Refining an antibody Fv against a Cds6 C-terminal domain protein

The target is a Cds6 C-terminal domain-containing protein from Thiosulfativibrio zosterae, and the sequence used here may be a single domain of it. The binding site spans a helical patch rich in charged side chains, a neighbouring stretch of strands and loops, and the end of the chain.

Target sequence: MLSMKSSVSKEVADAMIASQTYRSNNACQKAELTFDFWRYAWMTKKVDLYLAQYAPDFASENMSHAAWKALRAERINAPKGYIWIGAENKTWSNNAKQYQVTFKQNYKSNLYQDTVIKTLVFEDIGGKCLITKELVISS

Starting Fv: VH: EVQLVQSGAEVKKPGESLRISCKGSGYTFTNHNITWVRQMPGKGLEWMGRIFPDDSDTNYSPSFQGHVTISADKSISTAYLQWSSLKASDTAMYYCARFGVDSPYERDYWGQGTLVTVSS VL: DIQMTQSPSSLSASVGDRVTITCRASQSISTDLNWYQQKPGKAPKLLIYAASVLQSGVPSRFSGSGSGTDFTLTISSLQPEDFATYYCQQMDSDGILTFGQGTKVEIK

Predicted complex (target, then binder):
Amino acid sequence: MLSMKSSVSKEVADAMIASQTYRSNNACQKAELTFDFWRYAWMTKKVDLYLAQYAPDFASENMSHAAWKALRAERINAPKGYIWIGAENKTWSNNAKQYQVTFKQNYKSNLYQDTVIKTLVFEDIGGKCLITKELVISS
Amino acid sequence: EVQLVQSGAEVKKPGESLRISCKGSGYTFTNHNITWVRQMPGKGLEWMGRIFPDDSDTNYSPSFQGHVTISADKSISTAYLQWSSLKASDTAMYYCARFGVDSPYERDYWGQGTLVTVSS
Amino acid sequence: DIQMTQSPSSLSASVGDRVTITCRASQSISTDLNWYQQKPGKAPKLLIYAASVLQSGVPSRFSGSGSGTDFTLTISSLQPEDFATYYCQQMDSDGILTFGQGTKVEIK
């Protein structure tokens, strides 16, 4: 608010500030930090940190949120030692509210290994950049 | 389309060696484990072991450790199951499989099976 | 190693019957338990993973439940095409997979 002699109502002034704050504060301008924490948490088996990178109601298409959380916790904890996650050929893209990365994911643990193409979709939720979709193509 | 195609049926005598094969197509062979499963006549499924073809990392069932060799040739997208000296108790159907991992995005794929008969 | 014991080892039932098959682990395991169907002369087919999640294309008459040591596969209304042998399967912390011994379902 720069002018106090303006005829702008408090309601209009508040809306203008909120609009500018929204444009200035899209958390997914730093989506790569969420990606880095996601990968670090998985590799080091920090289940709470891993889950914290996802939206609070995240679920895969065939599971409830609770079932998905339980399965991920079990699969992160089950291997002995650390998990190795490589992320190659990251390609970032965005639109007004969604930011996504597609990459070649190499997974290795004492239980098994695989390589897939994964896309993570991120959105600004409550000032945090969180994963809202996780898409996997085995190839 | 993902396919696992196994070598044909075998009739062998005790003491002979054997190598059977599983050729993968329709996917990047080095990106996924290949698993071997035995089914003796009229019996259930038994996991024998698995291999990751890219680095030949291999894990065996304790029941099969030292009795079979699992290997792969990634240049021809083929996994192998091998005996140095067959026994009559090796008579069985042998399947190779690529198990799904991060379901719902993955399916299991199974070969058609290789019947091995070991008799005098 | 973890032993998986299925019950019953075989059963006969009529079309339309509710069929229940159980799988017991010798130690507490996760909910990451799978169910497979195998028809004569065919490779096994995955029905259920994570104890209760149906694989794509599996009819809704199949359901799974359980955690820890006790798991159940239910067919709510048996159909002629459900004649098969059913196996539970899990993987332990060393990467060792174990199948149950199987339950053969015969249609009367």
């Amino acid at each position: 608010m720069l002018s106090m002699k303006s005829s702008v109502s408090k309601e209009v002034a508040d809306a203008m500030i909120a609009s500018q704050t929204y444009r200035s504060n899209n958390a997914c301008q730093k989506a790569e930090l969420t990606f880095d924490f996601w990968r670090y948490a998985w590799m080091t088996k920090k289940v709470d940190l891993y889950l914290a990178q996802y939206a609070p109601d995240f679920a895969s298409e065939n599971m409830s949120h609770a079932a998905w959380k339980a399965l991920r916790a079990e699969r992160i904890n089950a291997p002995k030692g650390y998990i190795w996650i490589g992320a190659e050929n990251k390609t970032w893209s965005n639109n007004a509210k969604q930011y996504q990365v597609t990459f070649k994911q190499n997974y290795k643990s004492n239980l098994y290994q695989d390589t897939v193409i994964k896309t993570l979709v991120f959105e600004d939720i409550g000032g945090k950049c969180l994963i809202t979709k996780e898409l996997v193509i085995s190839s | 389309e993902v396919q696992l195609v196994q070598s044909g049926a075998e009739v062998k005598k005790p003491g002979e060696s054997l190598r059977i094969s599983c050729k993968g197509s329709g996917y990047t062979f080095t990106n996924h484990n290949i698993t071997w499963v035995r089914q003796m006549p009229g019996k259930g499924l038994e996991w024998m072991g698995r291999i990751f073809p890219d680095d030949s990392d291999t894990n065996y069932s304790p029941s099969f450790q030292g009795h079979v060799t699992i290997s792969a040739d990634k240049s021809i997208s083929t996994a192998y199951l091998q005996w140095s000296s067959l026994k009559a108790s090796d008579t069985a159907m042998y399947y190779c499989a690529r198990f799904g991992v991060d379901s719902p995005y993955e399916r299991d794929y199974w070969g058609q099976g290789t019947l091995v008969t070991v008799s005098s | 190693d973890i032993q998986m014991t299925q019950s019953p080892s075989s059963l006969s039932a009529s079309v339309g019957d509710r069929v229940t098959i159980t799988c017991r682990a010798s130690q507490s395991i996760s909910t990451d338990l799978n169910w497979y169907q195998q028809k004569p002369g065919k490779a096994p087919k995955l029905l259920i993973y994570a104890a209760s999640v149906l694989q794509s294309g599996v009819p809704s008459r199949f359901s799974g439940s359980g955690s820890g040591t006790d798991f159940t596969l239910t067919i709510s209304s048996l159909q002629p095409e459900d004649f098969a042998t059913y196996y539970c399967q899990q993987m332990d912390s060393d990467g060792i997979l174990t199948f149950g011994q199987g339950t053969k379902v015969e249609i009367k």

Every structure here is computed, and every statement about binding is a prediction drawn from a modelled interface, with nothing measured. Antibody residues are labelled VH or VL and numbered sequentially along each chain, while residues with no chain label belong to the target.

In the starting model, the first two VH loops lie against the target strand from Q113 to T115. VH CDR-H3 reaches both the helical residues R72 and R75 and the end of the chain around V136 and S138. VL covers more of the helix and the nearby loops. Each round edits the current lead, meaning the best design so far, and is judged against it.

Round 1 makes the edit VH Y105M in CDR-H3, where the tyrosine rests against V136. The variant is predicted to bind far more weakly, and it has no reliable modelled pose. Methionine is hydrophobic too, so a plausible reading is that the broad, rigid ring gives support that a flexible chain cannot. The starting design remains the current lead.

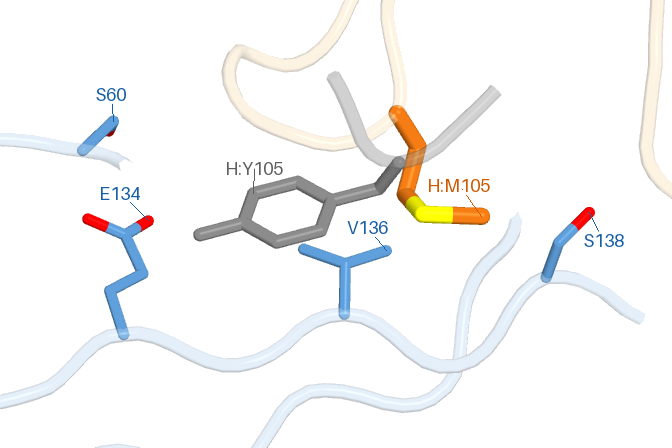
VH Y105M is shown with the old side chain in gray, the new one in orange, and target residues S60, E134, V136 and S138 in blue. Only one of the repeated predictions is pictured each time, with dashes for its possible hydrogen bonds; only those that persist from model to model count as bonds in the text.

Round 2 tries VH D102Y, replacing a CDR-H3 aspartate that forms salt bridges with R72 and R75. This is expected to reduce affinity sharply, and the edit is dropped. The variant's placement is too uncertain to read contacts from, but a neutral, bulky tyrosine probably cannot replace a compact negative charge beside these arginines.

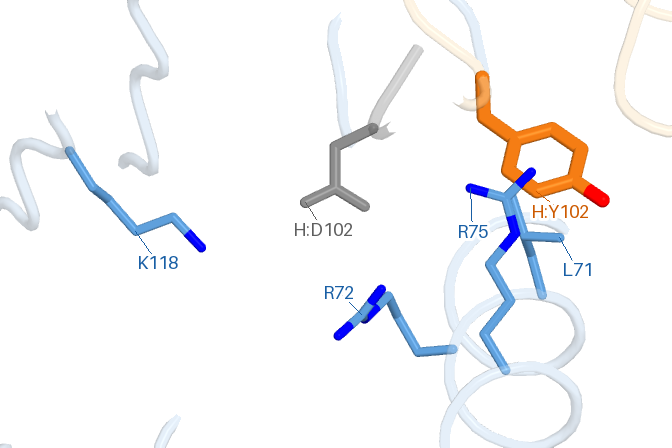
VH D102Y is laid onto the earlier design's pose, beside L71, R72, R75 and K118.

In round 3 the edit is VL Y49F, at a framework tyrosine that only grazes N62 and M63. The Fv is predicted to bind far worse, so the tyrosine stays. No dependable pose emerges, and the faint original contacts do not explain so large an effect. Since only the hydroxyl is removed, it may help to organise the surrounding polar groups.

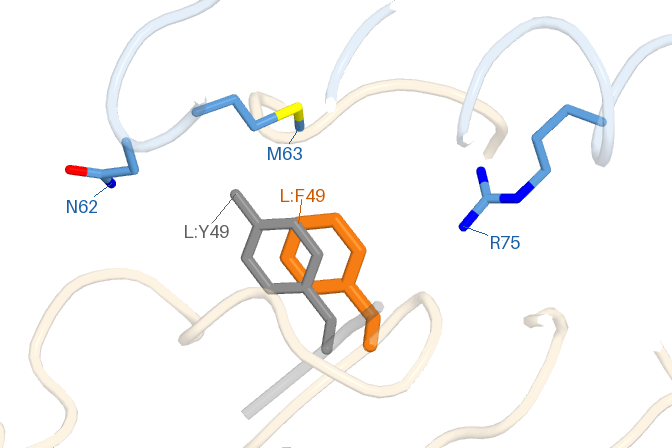
VL Y49F appears with target residues N62, M63 and R75.

Round 4 combines VH F52V/VL T31L. The phenylalanine, in CDR-H2, lies against Q113 and D114, while the threonine, in CDR-L1, hydrogen bonds to E74 through both backbone and side chain. Together the edits are expected to reduce affinity greatly, and neither is kept. The complex cannot be modelled with confidence. Valine offers less packing surface and leucine has no hydroxyl for E74, so either edit, or both, could be responsible.

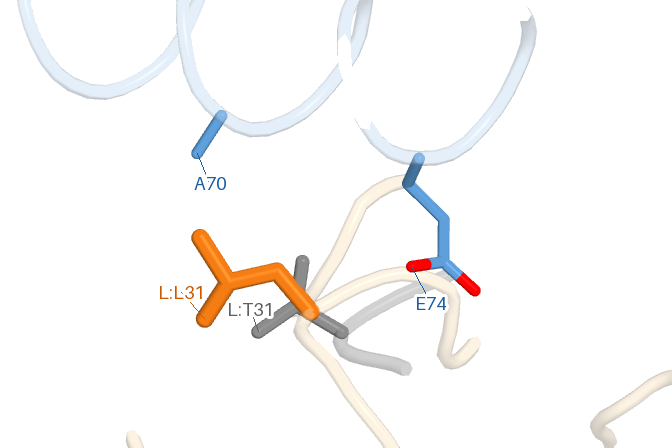
The VL T31L edit is drawn with A70 and E74.

Round 5 introduces VH N31T in CDR-H1. The asparagine sits against T115, shares a backbone-to-backbone hydrogen bond with it, and also bonds to the backbone of S139. Much weaker binding is predicted, with no trustworthy pose, and the current lead is unchanged. Threonine is shorter and branches close to the main chain, which may limit its reach and disturb the loop's fit against the strand.

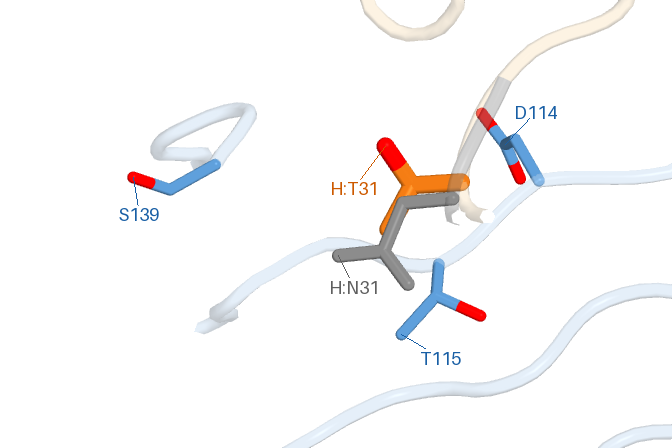
VH N31T is overlaid on the earlier design's pose, near D114, T115 and S139.

Round 6 tests VH S103D, at a CDR-H3 serine with no consistent target contact. The variant is predicted to bind worse and is set aside. Its pose is uncertain, so contacts offer no explanation. One possibility is that a short, negatively charged side chain is poorly accommodated at this spot, directly beside VH D102.

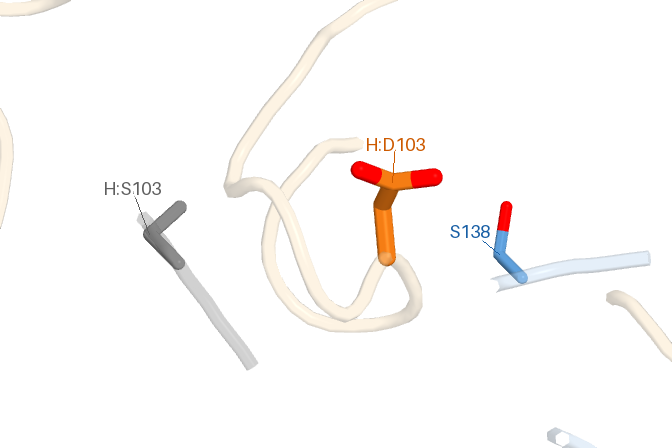
VH S103D is placed on the earlier design's pose, with S138 drawn.

Round 7 turns to VL D94A in CDR-L3, where the aspartate forms a salt bridge with K80. The edit is expected to reduce affinity by a wide margin and is discarded. The model settles on no convincing arrangement. Alanine cannot pair with lysine, which suggests that this charge pair helps to hold VL in place.

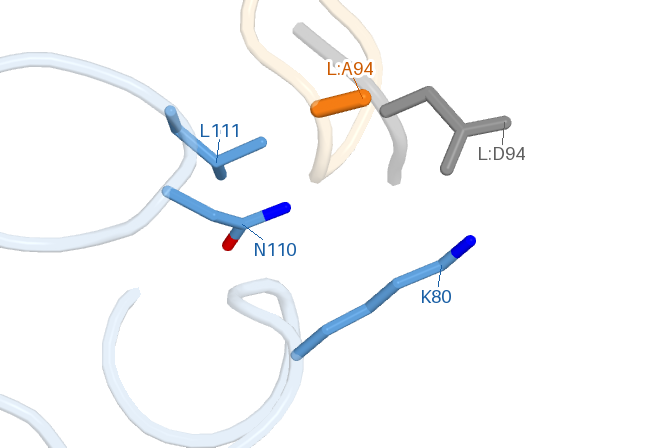
VL D94A is laid onto the earlier design's pose, alongside K80, N110 and L111.

Round 8 makes VH D57T, at a CDR-H2 aspartate that brushes Q113. Predicted binding is about the same, and the edit is not carried forward. The threonine makes no lasting contact, but bonds nearby rearrange. VH T28 and VH N31 lose their hydrogen bonds to the S139 backbone. VH N31 moves its backbone pairing from T115 to D114 while forming a different hydrogen bond to T115, and the VH T30 backbone bonds to Q113. These gains and losses may roughly cancel.

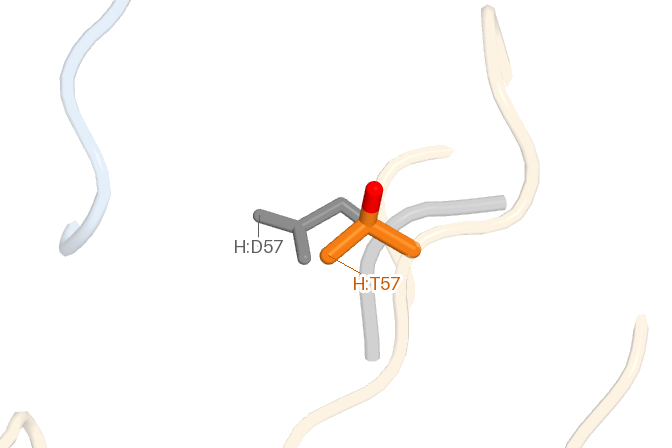
VH D57T is shown with the old binder laid onto the new pose and no target residue close enough to draw.

Round 9 tries VL L33R, at a CDR-L1 leucine that has no regular contact with the target. This variant is predicted to bind more tightly and becomes the current lead. The arginine forms a salt bridge with E74. Elsewhere, VL S30 stops resting against E74, and VH N33 gains a hydrogen bond to the Q113 backbone. The likely benefit is that a long, positive side chain reaches an acidic helix residue that leucine could not engage.

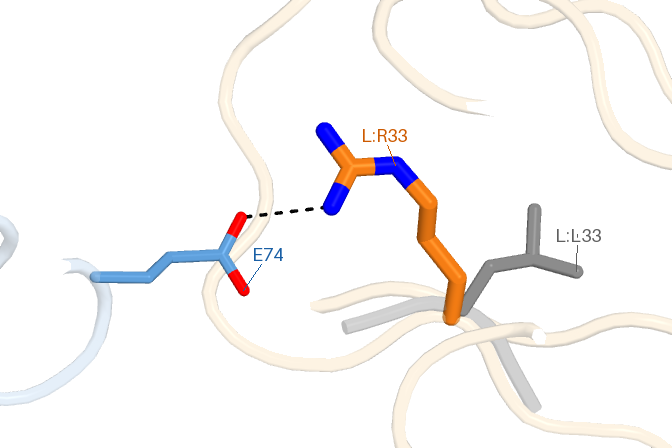
VL L33R is drawn with target residue E74.

Round 10 adds VH D55V to the current lead, in which this CDR-H2 aspartate touches Q113 only lightly. The result is predicted to bind far worse, so the aspartate is retained. Valine makes similarly slight contact with Q113, leaving the loss unexplained by contacts. Aspartate often stabilises exposed turns, and a branched hydrophobic residue may suit this loop less well.

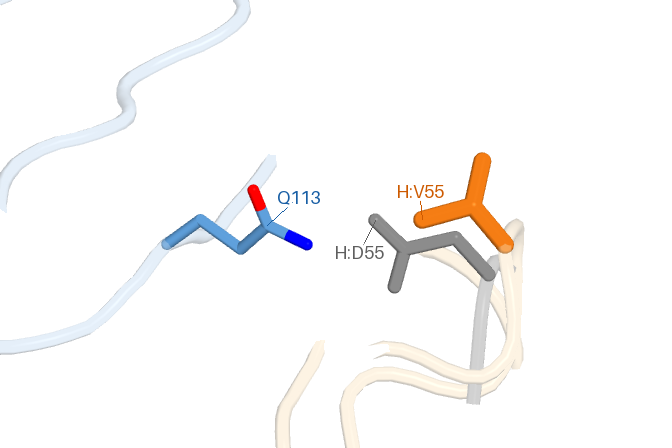
VH D55V appears beside Q113.

Round 11 makes VH S103Q, at a serine that just skims R75 in the current lead. The edit is expected to enhance affinity and is carried forward with VL L33R. Glutamine hydrogen bonds to D114 and lies against V136, although VH N31 loses its bond to the S139 backbone. Compare the aspartate tried here earlier: glutamine is longer, neutral and able to donate hydrogen bonds. It can plausibly reach an acidic partner that serine falls short of and aspartate would repel.

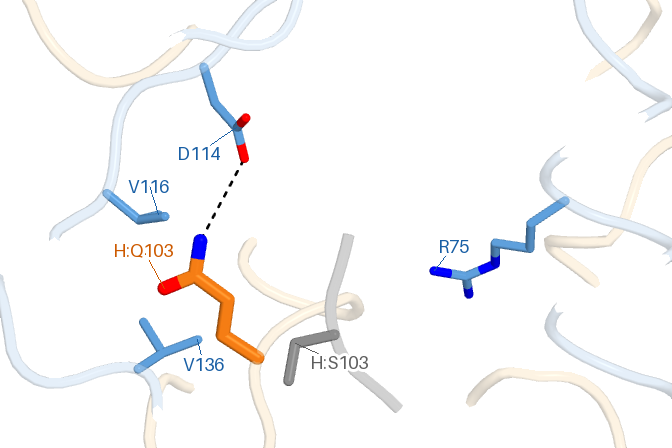
VH S103Q is shown among R75, D114, V116 and V136.

Round 12 pairs VH P104D/E106Y in CDR-H3. The proline has no persistent target contact, and the glutamate now only grazes S138. The variant is predicted to bind better, and both edits join the current lead. VH D104 hydrogen bonds to S138 and nestles against it, VH Y106 makes no stable contact, and VH N31 regains its bond to the S139 backbone. The new S138 contact is one possible cause, as is a change in loop shape, but neither edit is tested alone and the credit cannot be divided.

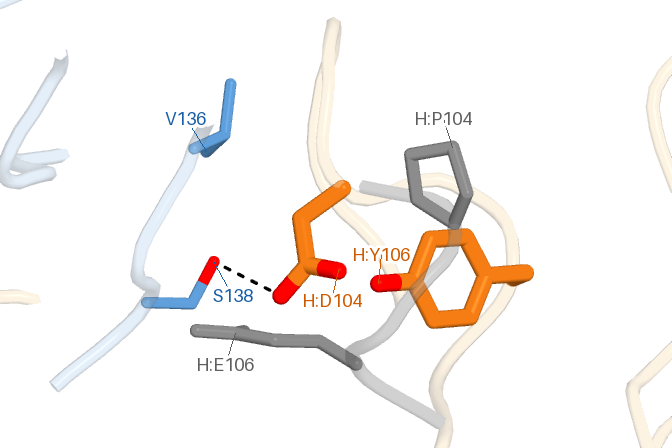
VH P104D/E106Y is shown near V136 and S138, with the old binder laid onto the new pose.

Round 13 tests VH V101P, at a CDR-H3 valine that leans on D114 in the current lead. This Fv is predicted to bind much more weakly, and valine is kept. The pose shifts, with the proline lying against R75 and L111. VH N31 gives up its contacts with T115 and S139 and bonds to Q113 instead. Proline restricts the backbone, so it probably reshapes the loop and moves VH out of its previous alignment with the strand.

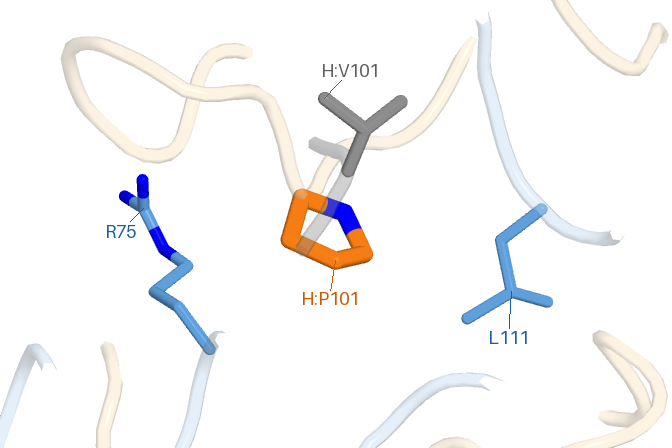
VH V101P is drawn with R75 and L111, with the old binder laid onto the new pose.

Round 14 introduces VL D32E, at a CDR-L1 aspartate that forms a salt bridge with R75. Affinity is expected to stay about the same, and the current lead stands. Glutamate preserves the salt bridge, and VL T31 gains a hydrogen bond to E74. The negative charge seems to matter more here than the exact length of the side chain.

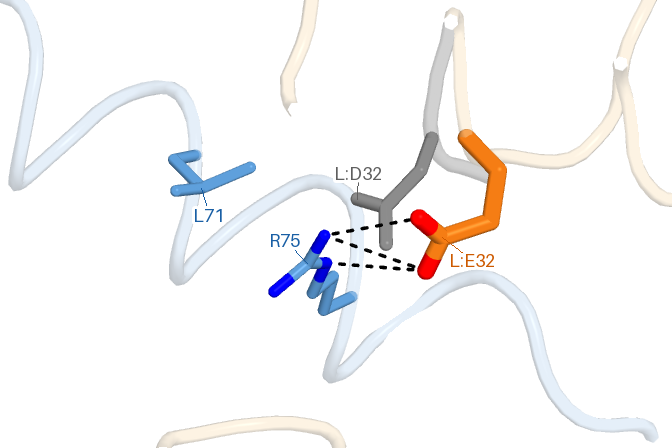
VL D32E appears with L71 and R75.

The best design overall carries VH S103Q/P104D/E106Y and VL L33R. It is predicted to bind far more tightly than the starting Fv, and its interface is modelled with confidence. In this model, VL R33 still pairs with E74 and VH D104 still bonds to S138. VH Q103, however, hydrogen bonds to K118 and E134, so its exact partners are less certain than its predicted benefit.

Final Fv: VH: EVQLVQSGAEVKKPGESLRISCKGSGYTFTNHNITWVRQMPGKGLEWMGRIFPDDSDTNYSPSFQGHVTISADKSISTAYLQWSSLKASDTAMYYCARFGVDQDYYRDYWGQGTLVTVSS VL: DIQMTQSPSSLSASVGDRVTITCRASQSISTDRNWYQQKPGKAPKLLIYAASVLQSGVPSRFSGSGSGTDFTLTISSLQPEDFATYYCQQMDSDGILTFGQGTKVEIK

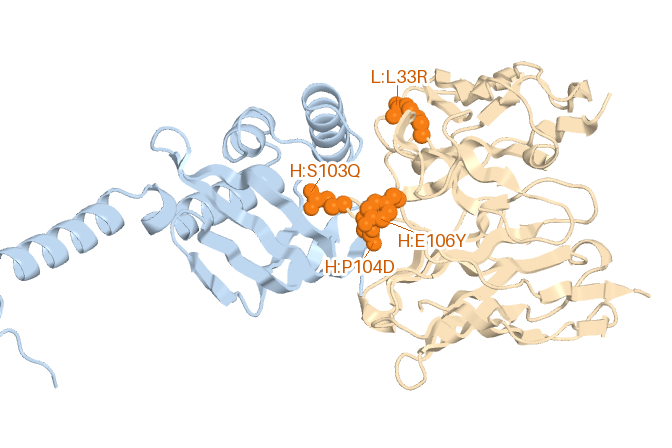
The whole final complex is shown with the target in pale blue, the binder in pale orange, and the side chains that differ from the start as orange spheres.

Against this target, the predictions favor a binder that complements the charges on and around the helix. That means aspartate at VH 102 for R72 and R75, either acidic residue at VL 32 for R75, aspartate at VL 94 for K80, and arginine at VL 33 for E74. Along the strand, they favor asparagine at VH 31 pairing with T115, and the best design retains the VH F52 ring against Q113 and D114. Toward the end of the target chain, they favor a long, neutral, polar side chain at VH 103, along with an aspartate at VH 104 facing S138, though the latter is supported only in combination with VH Y106.

The predictions argue against removing the acids at VH 102 and VL 94, placing aspartate at VH 103 or proline at VH 101, and making VH F52V/VL T31L together. They also favor keeping VH Y105, VH D55 and VL Y49, where modest contacts give little warning of how much predicted affinity a substitution can cost.